Scientist: The target is a putative nucleic acid-binding protein from Acidobacteriota, possibly one domain of it: MSGRFFLDTNIFIYSLDGTAPKKAHRALELISEGVTSGRGIISYQVVQEFFNFALRKAKTPMTIPDAEQYLRIILRPLLFLHSSEAFFGEALHVQGSHRLSWYDSLIVAAAIRAESAILYSEDLQHGQYFGRLQVKNPFL

The starting minibinder is: MSKEKIKEVLEKEFDDFLKNPEKLKEYFEKNIDEDSEAYKIFEKTAEFFIAAQEVKSEPLKKVFISLINLNLESILELIQ

Structure prediction before any mutation:
Amino acid sequence: MSGRFFLDTNIFIYSLDGTAPKKAHRALELISEGVTSGRGIISYQVVQEFFNFALRKAKTPMTIPDAEQYLRIILRPLLFLHSSEAFFGEALHVQGSHRLSWYDSLIVAAAIRAESAILYSEDLQHGQYFGRLQVKNPFL
Amino acid sequence: MSKEKIKEVLEKEFDDFLKNPEKLKEYFEKNIDEDSEAYKIFEKTAEFFIAAQEVKSEPLKKVFISLINLNLESILELIQ
């Protein structure tokens, strides 16, 4: 009986990374579980950050047709649709309470708003709690 | 049908199921309880089969095939 879990942007970046096969495999396990069970969650920010990397910064940028398929098949089933004044207020509260960067505060707020038990992130501190939300680094 | 037979069919027919996912659907409807968790995982896996057929890029095709294999492993564990 696992609750919802939120997937940070690096999960999707690693899923395509042929140079880091262990991280790619672990990322694909999380994506498979998230999509298949319906318990995996991402925000618009994760989609925006992923495509900024995949279309512009990656050594071999994704083609638009490939990006469209990744969006439809992988990202869309996980997408948690929230952008509102209320959501940004929640993120500002996280920012003030925890001294995170703004973009990290947005991810944490999205995971809390989605009522996630776990936030899978490489960049936040493994084991840290935000209320009932626990950060886990899946690559350790 | 036994789980060993189901596994054998899935392994031998993988390429055919990849090209023709309706055959896989018919196979599951006949041999797996439609209300089971295994069947629910199969239904989600069908989208990955279709995606693997449509995509031209080898790196992305490998992603979809990996997701299919992970889901098939989960299905086989559930029918043991």

All structures and binding outcomes here are computed predictions, not laboratory measurements.

What does the binder edit F48Y do?

Colleague: It comes out ahead in the prediction and becomes the current lead. In helix 3, Phe48 lies against the target's Val35 and Ile73, while Tyr48 keeps only Ile73. The binder's Asn71 also loses a hydrogen bond to target Thr36, so the contacts don't explain the gain.

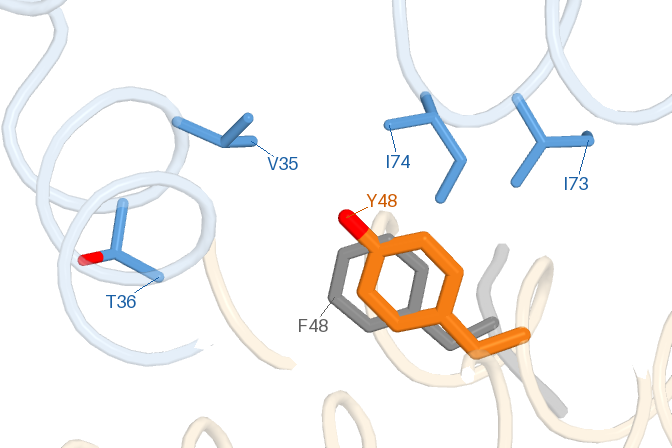
F48Y, with the old side chain gray, the new one orange, and target Val35, Thr36, Ile73 and Ile74 blue. Each close-up shows one of several predicted models, with close polar atoms joined by dashes; only those that persist from model to model count as bonds in the text.

Scientist: What about I41A, in the same helix?

Colleague: The prediction puts it behind. Ile41 rests on the target's Thr36, which alanine hardly reaches, so the lost packing probably matters.

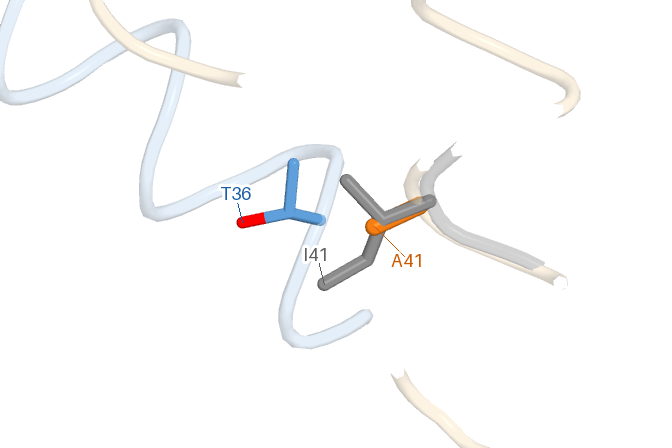
I41A beside target Thr36.

Scientist: And Y48K?

Colleague: That falls far behind in the prediction. Tyr48 covers the target's Ile73, but with lysine the binder has no reliable placement. A charged, flexible side chain seems a poor substitute for a ring on this hydrophobic patch.

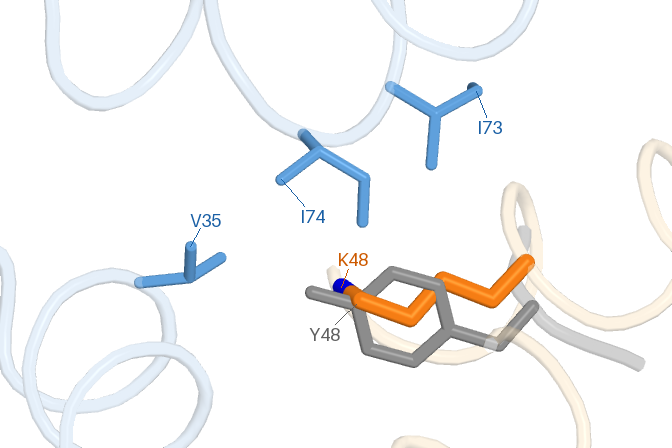
Y48K with target Val35, Ile73 and Ile74.

Scientist: How does E37D fare?

Colleague: It comes out about level in the prediction, so Glu37 stays. The glutamate only grazes target Thr36, and the shorter aspartate makes no lasting contact, leaving little to lose.

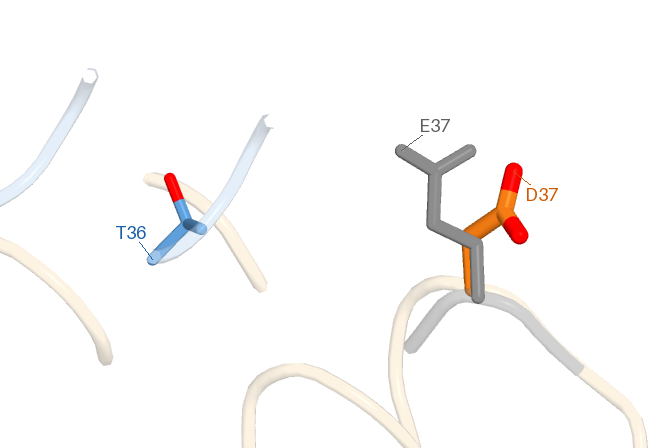
E37D near target Thr36.

Scientist: Suppose a mutant combines K44W, S57K and L67Q.

Colleague: It lands far behind in the prediction. In the current lead, Lys44 touches target Val35, the loop residue Ser57 hydrogen-bonds to target Asp66, and Leu67 in helix 4 fits against the target's Leu28, Ile31 and Ser32. The mutant has no trustworthy pose. Polar glutamine may suit that largely greasy site badly, but the three edits can't be separated.

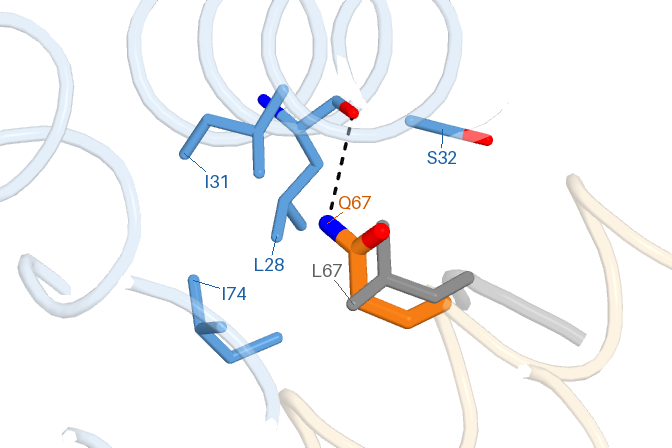
L67Q among target Leu28, Ile31, Ser32 and Ile74.

Scientist: What happens with P59W, in helix 4?

Colleague: This mutant comes out behind in the prediction. Pro59 just brushes the target's Leu16, whereas tryptophan lies against both Leu16 and Met62. Binder Ala51 and Asn71 gain packing too, but binder Val63 loses Leu16. The bulky ring may displace a useful contact.

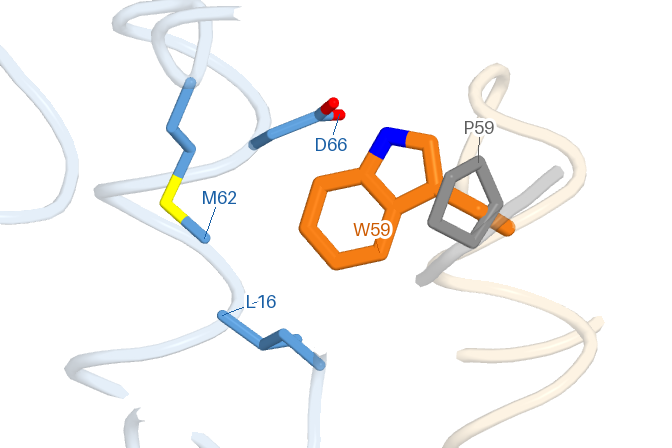
P59W with target Leu16, Met62 and Asp66.

Scientist: How about K44A, F64H and L67F together?

Colleague: The prediction leaves them far behind. Lys44 normally meets target Val35, Phe64 covers target Ile73 and Ile74, and Leu67 sits on target Leu28, Ile31 and Ser32. After the edits, the binder's placement is uncertain. Alanine's short reach, histidine's polarity or phenylalanine's bulk could each contribute.

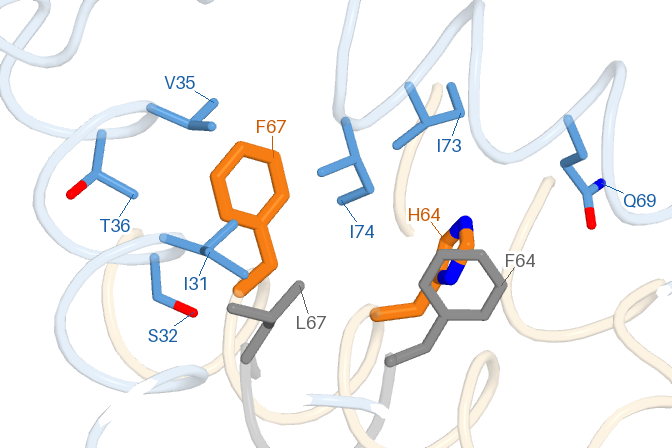
L67F and F64H with target Ile31, Ser32, Val35, Thr36, Gln69, Ile73 and Ile74.

Scientist: And I41P, Y48A and A51V, all in helix 3?

Colleague: Far behind in the prediction, with no dependable pose. In the current lead, Ile41 contacts target Thr36, Tyr48 contacts target Ile73, and Ala51 skims target Gln69. Proline may disturb the helix and Y48A removes a ring, though no edit can be singled out.

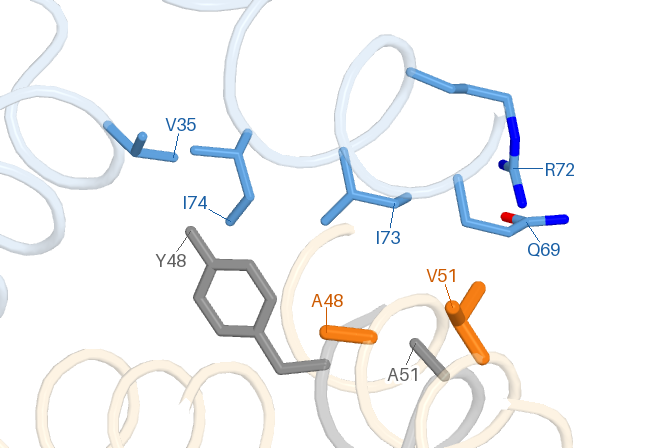
A51V and Y48A with target Val35, Gln69, Arg72, Ile73 and Ile74.

Scientist: What do K44I and E54K do as a pair?

Colleague: They come out ahead in the prediction, and both enter the current lead. Lys44 contacts only target Val35, while Ile44 reaches Thr36 as well, plausibly a better match for their methyl groups. Glu54 scarcely meets target Gln69, and Lys54 has no stable partner. Neither edit appears alone, so the credit stays with the pair.

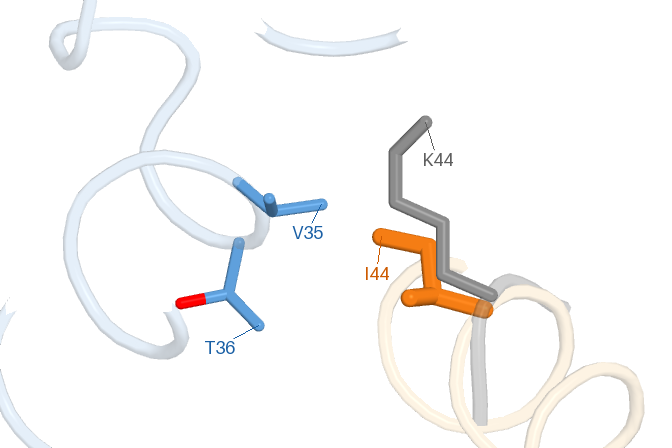
K44I beside target Val35 and Thr36.

Scientist: What about I68V, in helix 4?

Colleague: It drops behind in the prediction, although neither side chain holds a contact with the target. Elsewhere, binder Val55 gains packing on target Asp66 and Gln69, and binder Lys54 comes near the similarly charged target Arg72. Repulsion or altered packing within the binder is possible, but the cause is unclear.

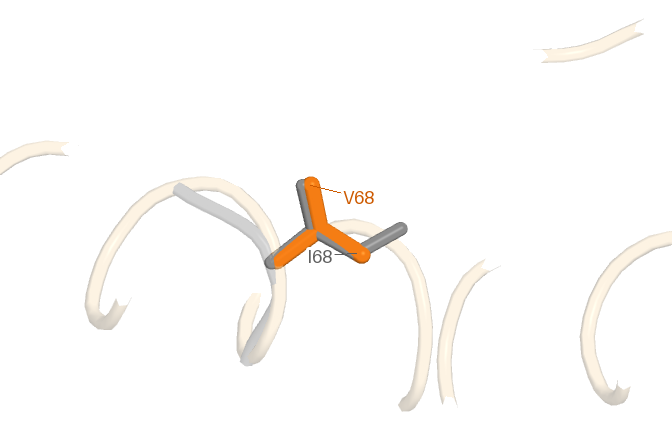
I68V, with no target residue close enough to draw.

Scientist: Take E47D, Y48F and L70I together.

Colleague: That combination trails in the prediction. Glu47 forms a salt bridge with target Arg72, whereas the shorter Asp47 merely grazes target Ile73. Phe48 keeps tyrosine's contact with Ile73. In helix 4, Ile70 retains leucine's contacts with target Leu28, Glu29 and Ser32 and adds His25. The lost salt bridge or hydroxyl may outweigh the added contacts.

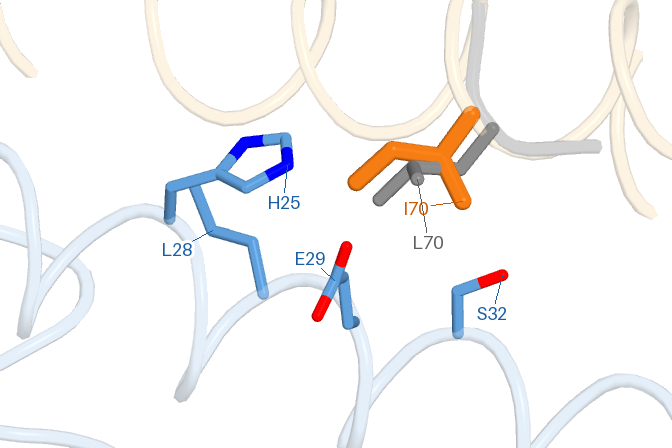
L70I with target His25, Leu28, Glu29 and Ser32.

Scientist: And P59T with L70S?

Colleague: The prediction places this mutant far behind. Thr59 contacts target Leu16 more fully than proline, but binder Val63 loses Leu16. Where Leu70 spans target Leu28, Glu29 and Ser32, serine only brushes Ser32. The binder's loop gains contacts, yet the lost hydrophobic packing probably counts for more.

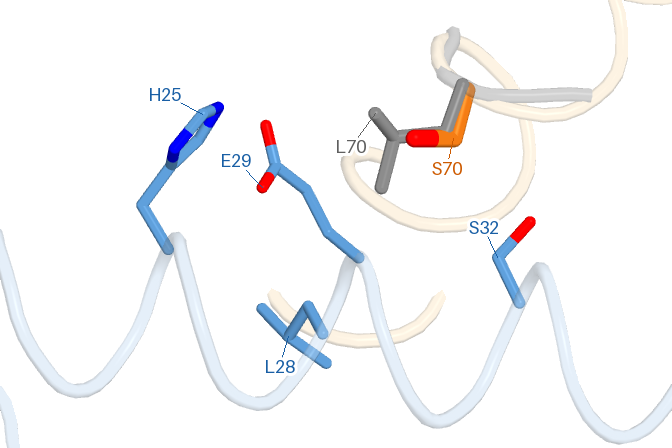
L70S with target His25, Leu28, Glu29 and Ser32.

Scientist: What about K56Q, P59H and N71M?

Colleague: They move ahead in the prediction, and all three join the current lead. Lys56, in the loop, has no regular partner, but Gln56 hydrogen-bonds to target Thr63, lies against Pro65 and makes a backbone hydrogen bond with Asp66. His59 replaces proline's faint touch with a hydrogen bond to the backbone of target Leu16. Met71 trades asparagine's hydrogen bond to target Ser32 for packing on Val35 and Thr36, which binder Ile44 gives up.

Binder Tyr48 also gains a hydrogen bond to target Ile73's backbone and packing on Ile74, while binder Ala51 settles on Ile73. Better polar pairing and hydrophobic coverage may both help, but no edit is isolated.

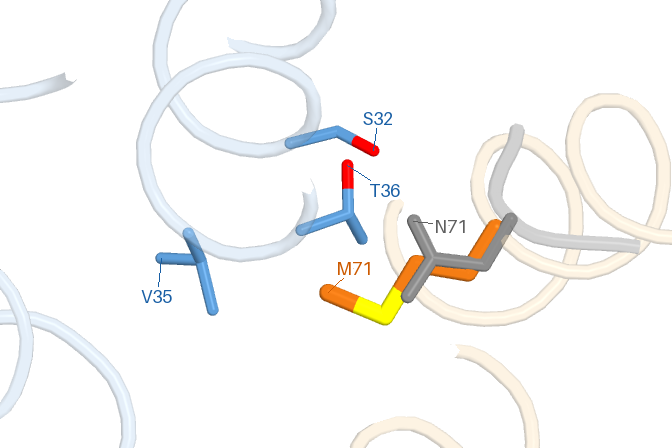
N71M with target Ser32, Val35 and Thr36.

Scientist: How does a mutant with S2T, K5E and V55I compare?

Colleague: Roughly level in the prediction, so none is kept. Binder positions 2 and 5 have no lasting target contact before or after, and Ile55 rests on target Gln69 as valine does. Binder Leu60 gains target Met62 while binder Phe64 loses Gln69, perhaps an even trade.

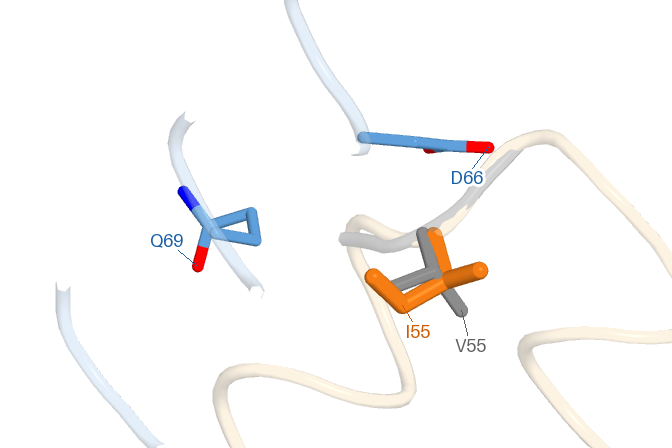
V55I near target Asp66 and Gln69.

Scientist: And A51K?

Colleague: It comes out far behind in the prediction. Lysine still contacts target Ile73, as alanine does, but binder Tyr48 loses target Ile74 and binder Lys54 moves off target Gln69 and Arg72, despite gains at binder Ile44 and Ser57. A long, positive side chain probably fits badly in this close space near Arg72.

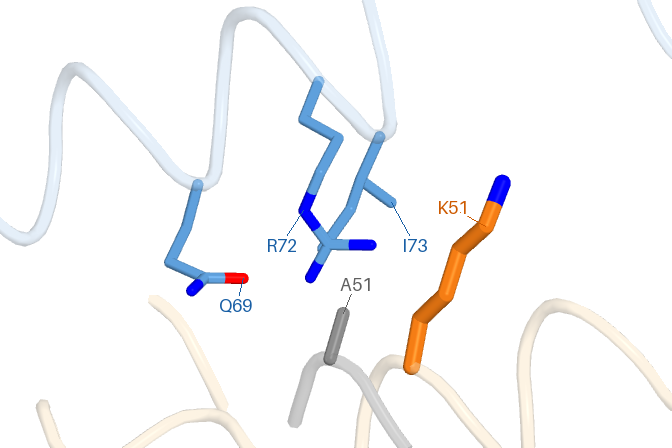
A51K with target Gln69, Arg72 and Ile73.

Scientist: What about I41V with V55I?

Colleague: The prediction shows about a tie, and the current lead stands. Val41 preserves isoleucine's contact with target Thr36, suggesting that a branched side chain suffices. Ile55 keeps valine's contact with target Gln69, and the same exchange at binder Leu60 and Phe64 recurs.

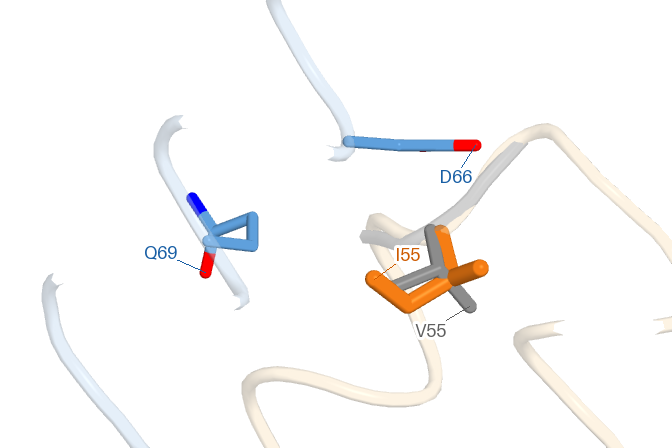
V55I beside target Asp66 and Gln69.

Scientist: Which design is best overall?

Colleague: The one carrying K44I, F48Y, E54K, K56Q, P59H and N71M, which comes out far ahead of the start in the prediction, with a confidently modelled interface: MSKEKIKEVLEKEFDDFLKNPEKLKEYFEKNIDEDSEAYKIFEITAEYFIAAQKVQSEHLKKVFISLINLMLESILELIQ

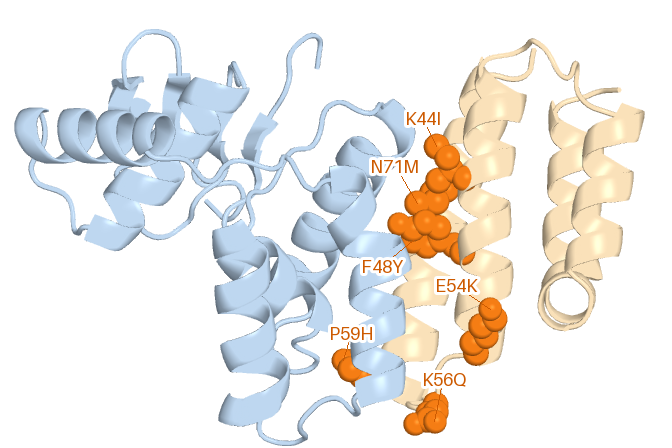
The final complex, with the target pale blue, the binder pale orange and side chains that differ from the start as orange spheres.

Scientist: So what does this target want from a binder?

Colleague: The predictions favor hydrophobic coverage by two helices. On helix 3, that means a branched side chain at 41 against target Thr36, tyrosine at 48 over target Ile73 and Ile74, and a small residue at 51. On helix 4, the best design sets Leu60 on target Tyr70, Val63 on target Leu16, Phe64 on target Ile73 and Ile74, Leu67 and Leu70 around target Leu28 and Ser32, and Met71 on target Val35 and Thr36. Around the loop, they favor hydrogen-bonding residues, with Gln56, Ser57 and His59 engaging the target's Thr63, Asp66 and Leu16. Several of these preferences rest on combined edits or unvaried positions.

They disfavor lysine at binder positions 48 and 51, alanine at 41, tryptophan at 59 and valine at 68. With less certainty, they also argue against proline at 41 and polar replacements at 64, 67 and 70.